Client: The target is aminoglycoside phosphotransferase from Mycobacteriaceae.

Target sequence, possibly a single domain: MSTTQRISIDDDVAVLTEQLRALRELGRRAQVDDEDIYDLSIRWGTALAGRLRRLVYYHDRGLLGEDAERRFAAVCEELRGVTELVERFGLARPQLPI

Starting nanobody, numbered sequentially along the chain: EVQLQASGGGLVQPGGSLRLSCAASGITVSDYVNSWYRQAPGKQREVVATIVSEDDIYYQDSVEGRFTISRDMAKNTVYLQMNSLKPEDTAVYFCNAVRFADGMREYWGQGTQVTVSS

Modelled complex:
Amino acid sequence: MSTTQRISIDDDVAVLTEQLRALRELGRRAQVDDEDIYDLSIRWGTALAGRLRRLVYYHDRGLLGEDAERRFAAVCEELRGVTELVERFGLARPQLPI
Amino acid sequence: EVQLQASGGGLVQPGGSLRLSCAASGITVSDYVNSWYRQAPGKQREVVATIVSEDDIYYQDSVEGRFTISRDMAKNTVYLQMNSLKPEDTAVYFCNAVRFADGMREYWGQGTQVTVSS
């Protein structure tokens, strides 16, 4: 029996998870300068436009396997959990399925 | 300008075969996720086959084993080989190309009619 997902999402999840880590780290600082916000905003926006957009595309078309769907849902939950940080730093808002 | 030109549709008896072609210009098909969709009258458009790379190919359950998606890089063309056709395969078929970069770039070909009837 094969439970292997057809589309690999390992790289997408890894990139998004690293940006979440970086965002949370920035949010723990007492002071954050504009250069740090700008640098994160570029990486954040790139990850959303490329990696997240790709995952949403596959999800919407039913192309993710069962395991990939669980992992995607977990990433979406993490992204929802940082909404206040995203707003604080003026970052692009993730476009997530309902 | 990007163009996807779908062709190869027609009328065929049950059990017959057809090969759909989607010739691309303005893009290189290997940079894109390529799909074939179909839409039967009164129904929503549905994905039939998707090729993400030569090692990542996906089919709708109802066509797996009967349909084969492939690409010819020299002709910059995506194919759908349809074997063992059934009346329920009757639909307008569309090719699609998607790339993810700083946003989603999506292109559609015009439809080509496939009719399976005795």

Consultant: All structures and binding outcomes here are computed predictions, not measurements.

Client: What does the binder edit V33Y do?

Consultant: V33, in CDR1, only grazes target Y58. The tyrosine variant ranks lower than the start, which remains our reference, the best design so far. The model cannot place this variant reliably, so there are no new contacts to read. The ring may be too large for the space.

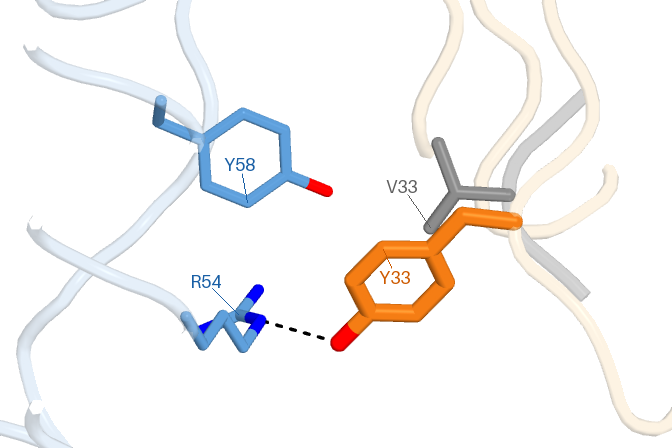
V33Y near target R54 and Y58, with the old side chain gray, the new one orange and target residues blue. In every panel, a dashed line is a polar contact in that particular model; the description keeps to bonds found in a majority of the models.

Client: And Y58V, at the binder's own position 58?

Consultant: This CDR2 tyrosine rests against target I7 and hydrogen-bonds to its backbone. With valine, the design is more likely to bind, by the model, and becomes the reference. Valine keeps the I7 contact without the hydrogen bond, suggesting that a compact nonpolar group is enough in this pose.

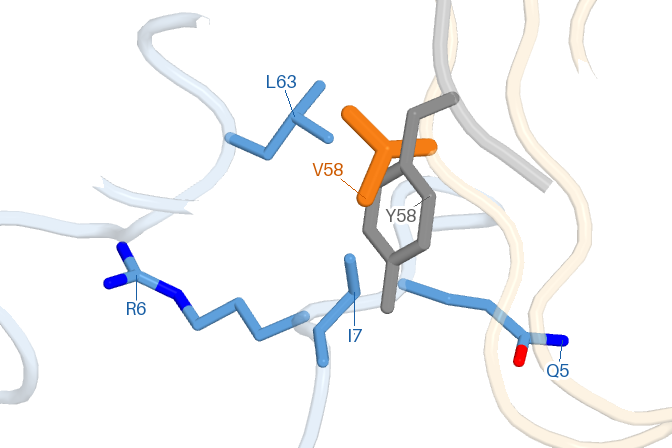
Binder Y58V beside target Q5, R6, I7 and L63.

Client: What about D102E in CDR3?

Consultant: Binder D102 brushes target A49. The ranking is essentially unchanged, so the reference stays. Glutamate carries the same charge on a longer arm and finds no steady partner.

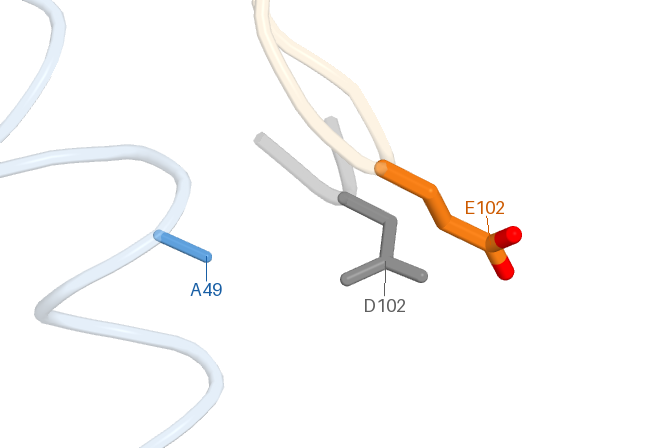
D102E near target A49.

Client: How does D56W fare?

Consultant: Binder D56, in CDR2, lies against target I7 and hydrogen-bonds to the backbone of target S8. The variant ranks far lower and is dropped. It has no dependable pose, plausibly because tryptophan removes a small hydrogen-bond acceptor and crowds the target backbone.

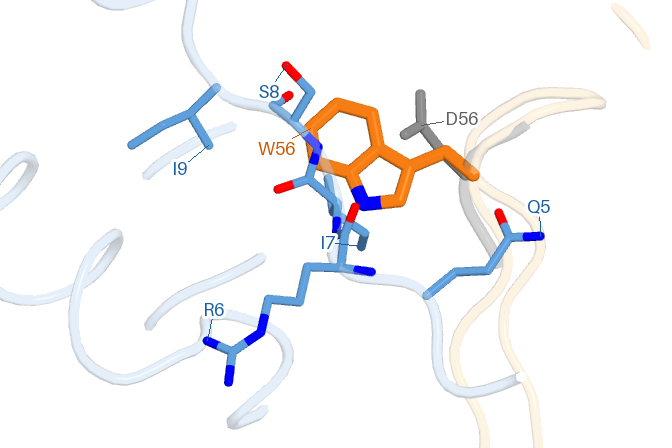
D56W laid onto the reference pose, beside target Q5 through I9.

Client: Suppose G103A and M104I come together in CDR3.

Consultant: Binder G103 lightly touches target A49, while M104 leans on target R53. The pair ranks lower, and neither edit is kept. A103 now grazes R53, and I104 still lies against it, so the contacts explain little. Losing the flexibility of glycine or methionine could matter.

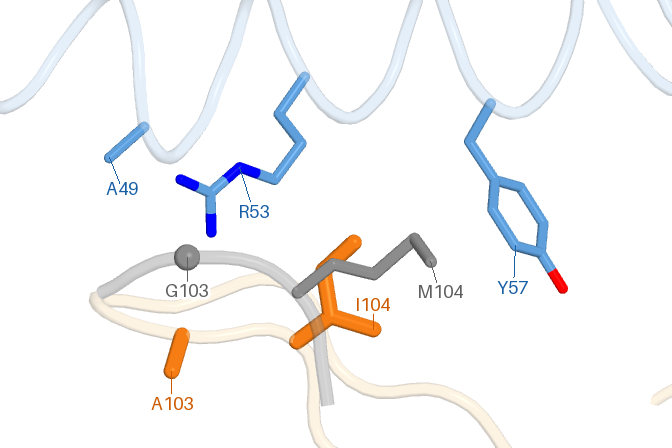
G103A and M104I near target A49, R53 and Y57.

Client: What happens with T50F, V58Y, F100Y and A101D?

Consultant: In CDR2, T50 meets target L63 and V58 meets target I7. In CDR3, F100 sits against target G50, R53, R54 and Y57, and A101 skims G50. This variant is far less likely to bind, by the model, and the reference stands. No reliable pose emerges. Three enlarged side chains and a new charge might disrupt the fit, but no single edit can be blamed.

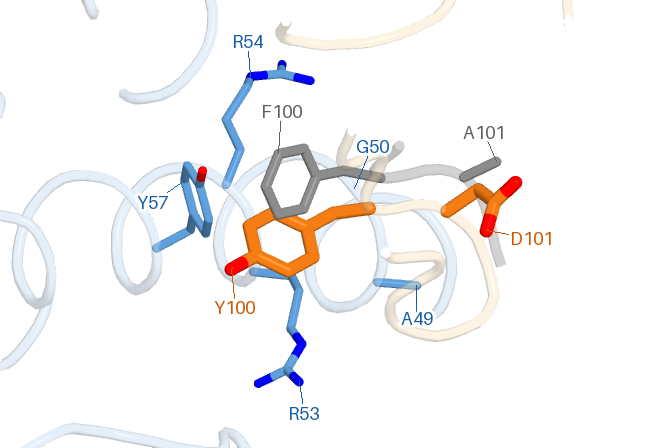
F100Y and A101D laid onto the reference pose, near target G50, R53, R54 and Y57.

Client: And V33I, S53D, D55E and G103I?

Consultant: Binder V33 just reaches target Y57 and Y58, and G103 just reaches target A49. S53 and D55, in CDR2, have no steady partners. The combination ranks higher, and all four edits enter the reference.

I33 now sits firmly against both tyrosines, while D53 and E55 remain free and I103 only skims A49. The pose shifts: binder V52 trades target Y58 for L63, and binder V58 leaves target I7. Isoleucine's extra carbon may improve the fit against the rings, though its contribution is not isolated.

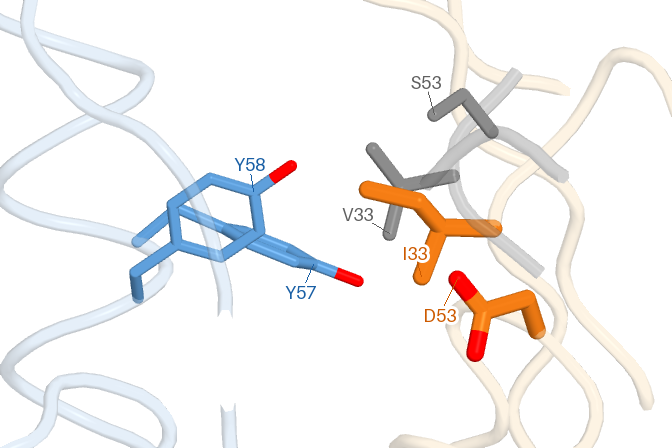
V33I and S53D, with target Y57 and Y58.

Client: What do V52P and D56R do to CDR2?

Consultant: Binder V52 contacts target I7 and L63, and D56 also contacts I7. The result ranks lower, so both edits are set aside. P52 and R56 each lie against L63, and R56 hydrogen-bonds to its backbone, but neither holds I7. Binder I33 also loses target Y58. The new bond apparently fails to repay those losses.

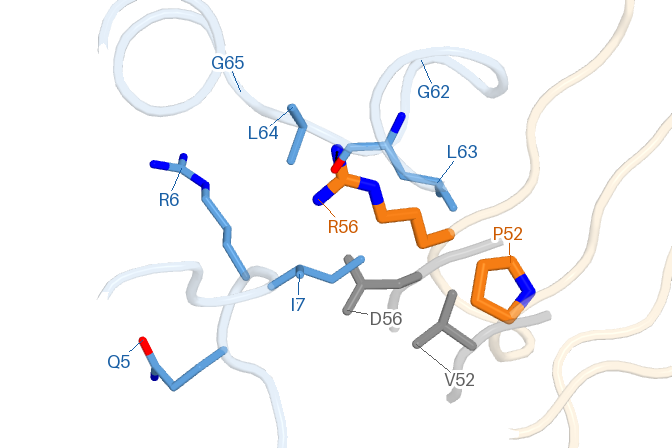
V52P and D56R near target I7, G62 and L63.

Client: What about V58Y by itself?

Consultant: Binder V58 now rests on target L63. Tyrosine makes this design less likely to bind, by the model, and valine stays. The ring also meets L63, but binder V52 loses its own contact there, so the larger residue may be displacing a neighbour.

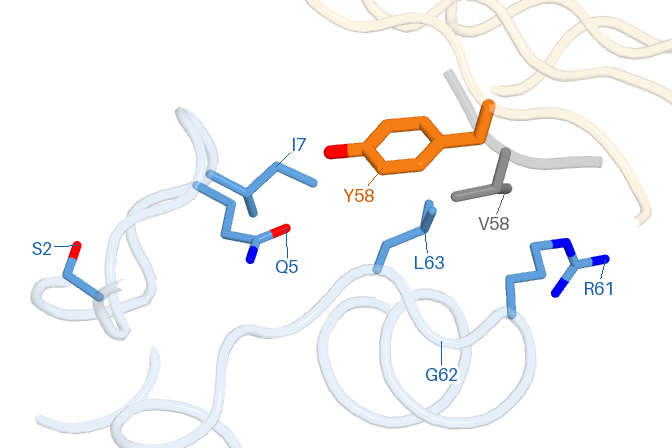
Binder V58Y with target I7, R61 and L63.

Client: How about D56N together with D102E?

Consultant: Binder D56 lies against target I7, and D102 has only glancing contact with target T46, A49 and G50. This variant ranks higher and becomes the reference. N56 keeps I7 and hydrogen-bonds to the backbone of target Q5, while E102 settles against T46.

An amide can both donate and accept hydrogen bonds, which may suit exposed backbone. D102E alone was neutral earlier, hinting that N56 matters more, but the pose has shifted since then.

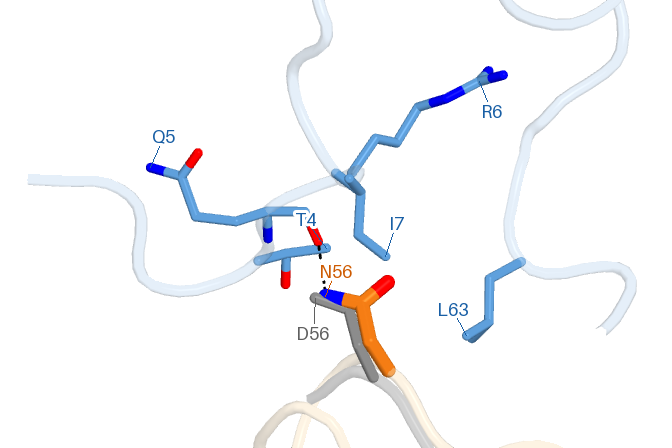
D56N beside target T4, Q5, R6 and I7.

Client: What follows from S35T and V58L?

Consultant: Binder S35, in CDR1, grazes target Y57 and R61, and V58 touches target L63. Together the edits rank lower and are not carried forward. T35 hydrogen-bonds to Y57, L58 keeps L63, and binder I103 gains target A49. However, binder T50 loses both its hydrogen bond and its packing with R61, which may outweigh the gains.

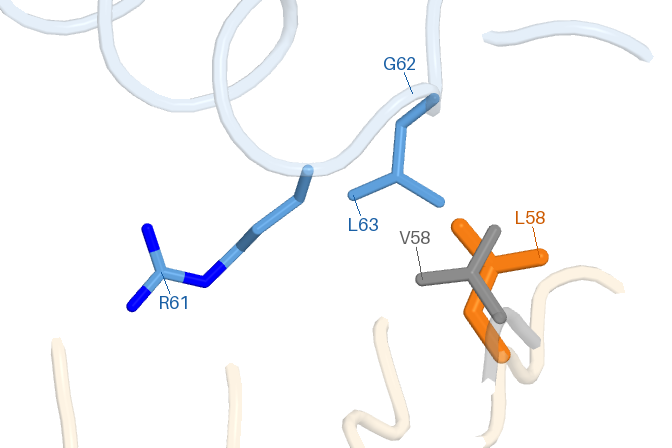
V58L near target R61, G62 and L63.

Client: And F100Y with E102D?

Consultant: Binder F100 nestles against target R53, R54 and Y57, and E102 meets target T46. The variant ranks far lower, leaving the reference as it is. Y100 only brushes target I7 and Y58, and D102 has no steady partner. Elsewhere, binder I33 loses target Y58, V98 loses target Y57, and T50 loses its bond to target R61. The added hydroxyl may be hard to accommodate at the phenylalanine site, although the shorter acid could contribute.

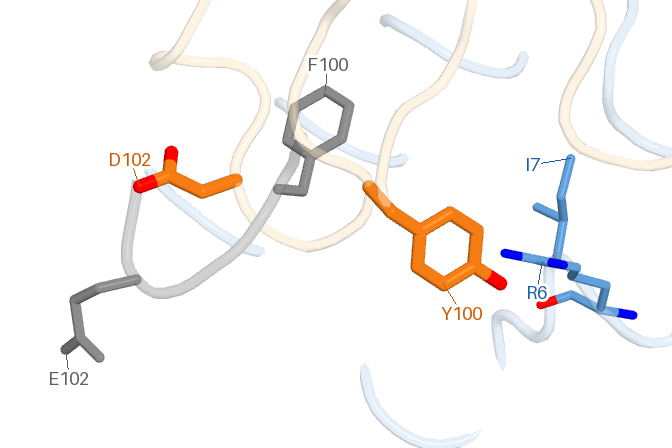
F100Y and E102D, with the reference binder laid onto the new pose, near target R6 and I7.

Client: What about I33P, N56Y, F100L and M104L?

Consultant: Binder I33 contacts target Y57 and Y58, and N56 holds target Q5 and I7. F100 covers target R53, R54 and Y57, with M104 also on R53. By the model, this combination is far less likely to bind, and it is discarded. Its placement is too uncertain to give contacts. Altering four interface residues at once probably removes too much complementary surface.

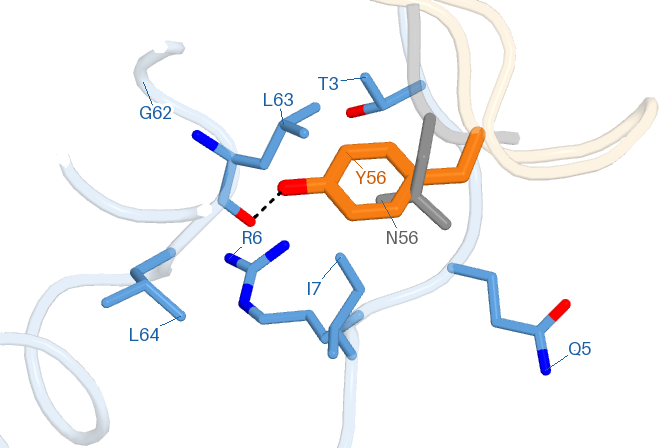
N56Y near target Q5, I7 and L63.

Client: How do V58I and V98I compare with the reference?

Consultant: Binder V58 sits on target L63, and V98, in CDR3, sits on target Y57. The pair ranks lower, so both valines stay. The isoleucines keep the same partners, while binder E102 loses target T46. Perhaps the extra bulk nudges CDR3 out of position.

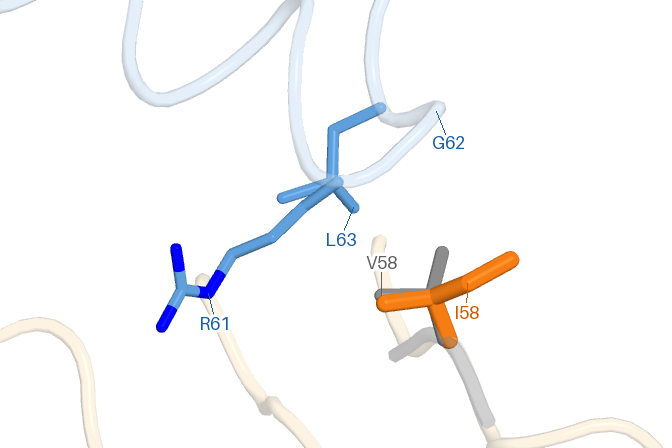
V58I beside target R61, G62 and L63.

Client: What does T50I do alone?

Consultant: Binder T50 lies against target R61 and hydrogen-bonds to it. Isoleucine ranks lower, and threonine is retained. I50 touches both R61 and target L63, but its side chain cannot hydrogen-bond. This suggests that a hydroxyl facing the arginine is worth more than added nonpolar contact.

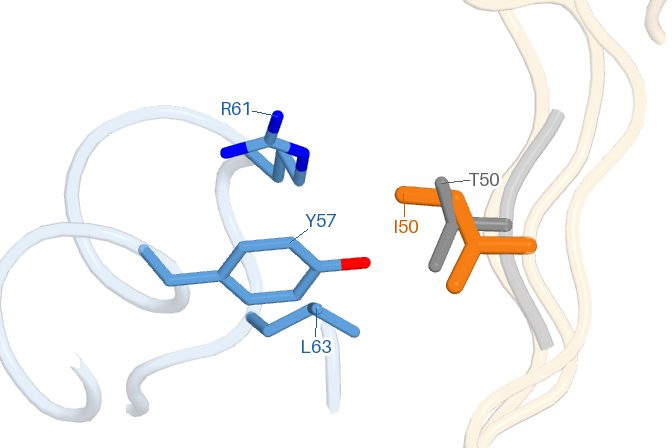
T50I with target Y57, R61 and L63.

Client: And V58Y on the present reference?

Consultant: Binder V58 still rests on target L63. This time the tyrosine variant is more likely to bind, by the model, and becomes the reference. Its ring lies against target R61, although binder V52 loses target I7 and L63.

Aromatic rings often pair well with arginine, which may explain the gain. Only D56N and D102E separate this background from the one where V58Y alone ranked lower, so they appear to change what the ring can reach.

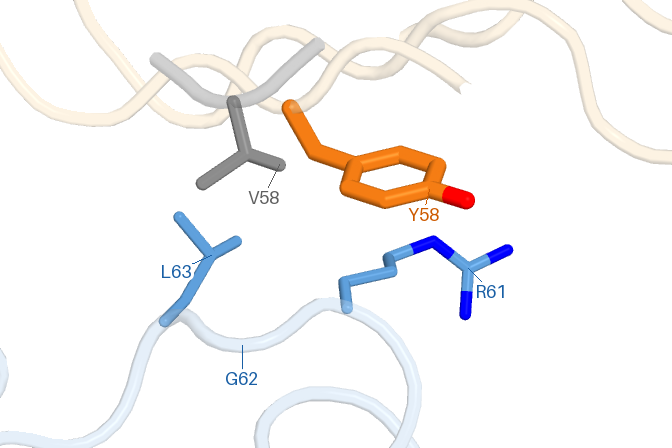
Binder V58Y beside target R61, G62 and L63.

Client: What happens with E55S and Y58S?

Consultant: Binder E55 now touches target T4, and binder Y58 lies on target R61. The double serine variant ranks far lower and is dropped. S55 has no steady partner, and S58 meets target I7 in a shifted pose.

Binder V52 regains I7, N56 bonds to the backbone of target S8, and I33 trades target Y57 for R54. Binder T50 loses its hold on R61. Shrinking both side chains may remove support for the arrangement around that arginine.

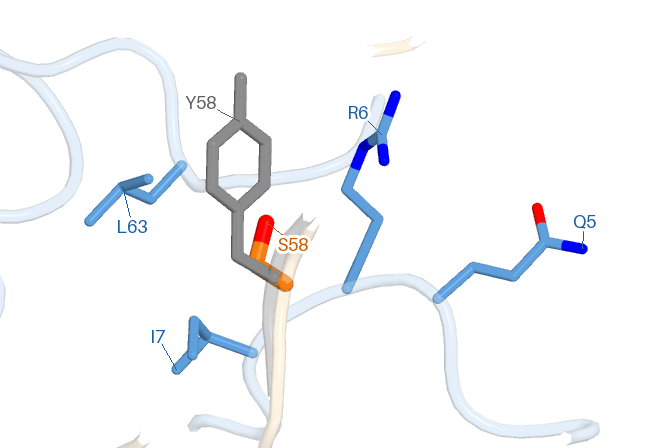
Binder Y58S, with the reference binder laid onto the new pose, near target Q5, I7 and L63.

Client: How about E55W and R105I?

Consultant: Binder E55 contacts target T4, while R105, in CDR3, has no steady target contact. This variant ranks higher and takes over as the reference. W55 lies against target Q5, and I105 remains without a partner. The broad tryptophan ring is a plausible source of the gain, but an indirect effect of R105I cannot be excluded.

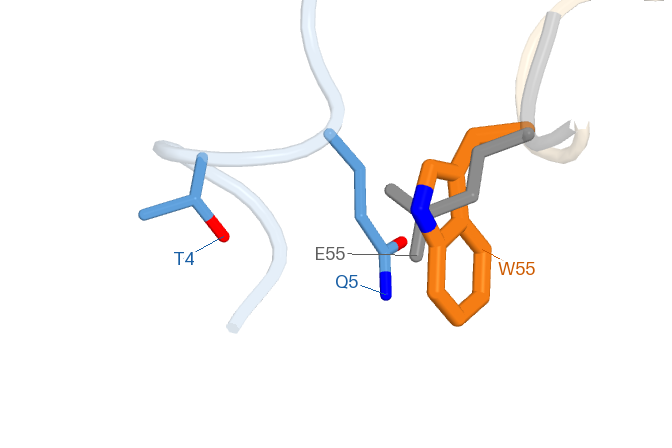
E55W beside target T4 and Q5.

Client: What do I57M and F100L do?

Consultant: Binder I57, in CDR2, skims target L63, and F100 sits against target R53, R54 and Y57. The variant is far less likely to bind, by the model, so the reference holds. M57 still only skims L63. L100 contacts target R54, Y57 and Y58 and bonds to R54 through its own backbone, but leaves R53. Binder E102 and I103 lose target T46 and A49, respectively. Leucine may seat CDR3 differently from a flat ring, though the edit is not isolated.

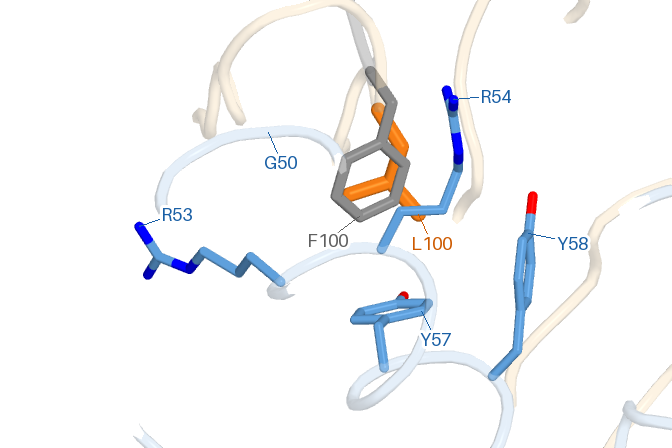
F100L near target G50, R53, R54, Y57 and Y58.

Client: Which design comes out best overall?

Consultant: The reference that gained E55W and R105I. It ranks far higher than the start, and its predicted interface is confident. It carries V33I, S53D, D55W, D56N, D102E, G103I and R105I, with binder position 58 back at tyrosine.

Final sequence: EVQLQASGGGLVQPGGSLRLSCAASGITVSDYINSWYRQAPGKQREVVATIVDEWNIYYQDSVEGRFTISRDMAKNTVYLQMNSLKPEDTAVYFCNAVRFAEIMIEYWGQGTQVTVSS

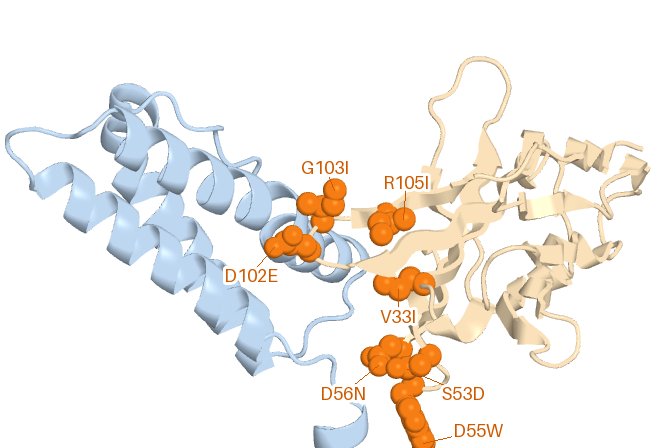
The final complex, with the target pale blue, the binder pale orange and side chains that differ from the start as orange spheres.

Client: So what does this target want from a binder?

Consultant: The predictions favor nonpolar side chains across its helical face: binder F100 against target R53, R54 and Y57, I33 against target Y57 and Y58, and V98 against Y57. Binder M104 adds contact with R53 and a backbone-to-backbone hydrogen bond with target A49, while E102 and I103 cover target T46 and A49.

Around target R61, they favor hydroxyl hydrogen bonds from binder T50 and framework Y37, plus the ring of binder Y58, whose value depends on the surrounding sequence. Near target Q5 and I7, they favor a small polar residue at binder 56 and accommodate tryptophan at 55.

They disfavor tyrosine at binder 33, tryptophan at 56 and isoleucine in place of T50. Every variant replacing F100 also ranks far lower, though always with other edits present. A new hydrogen bond or contact often fails to raise the ranking when established contacts are lost along the way.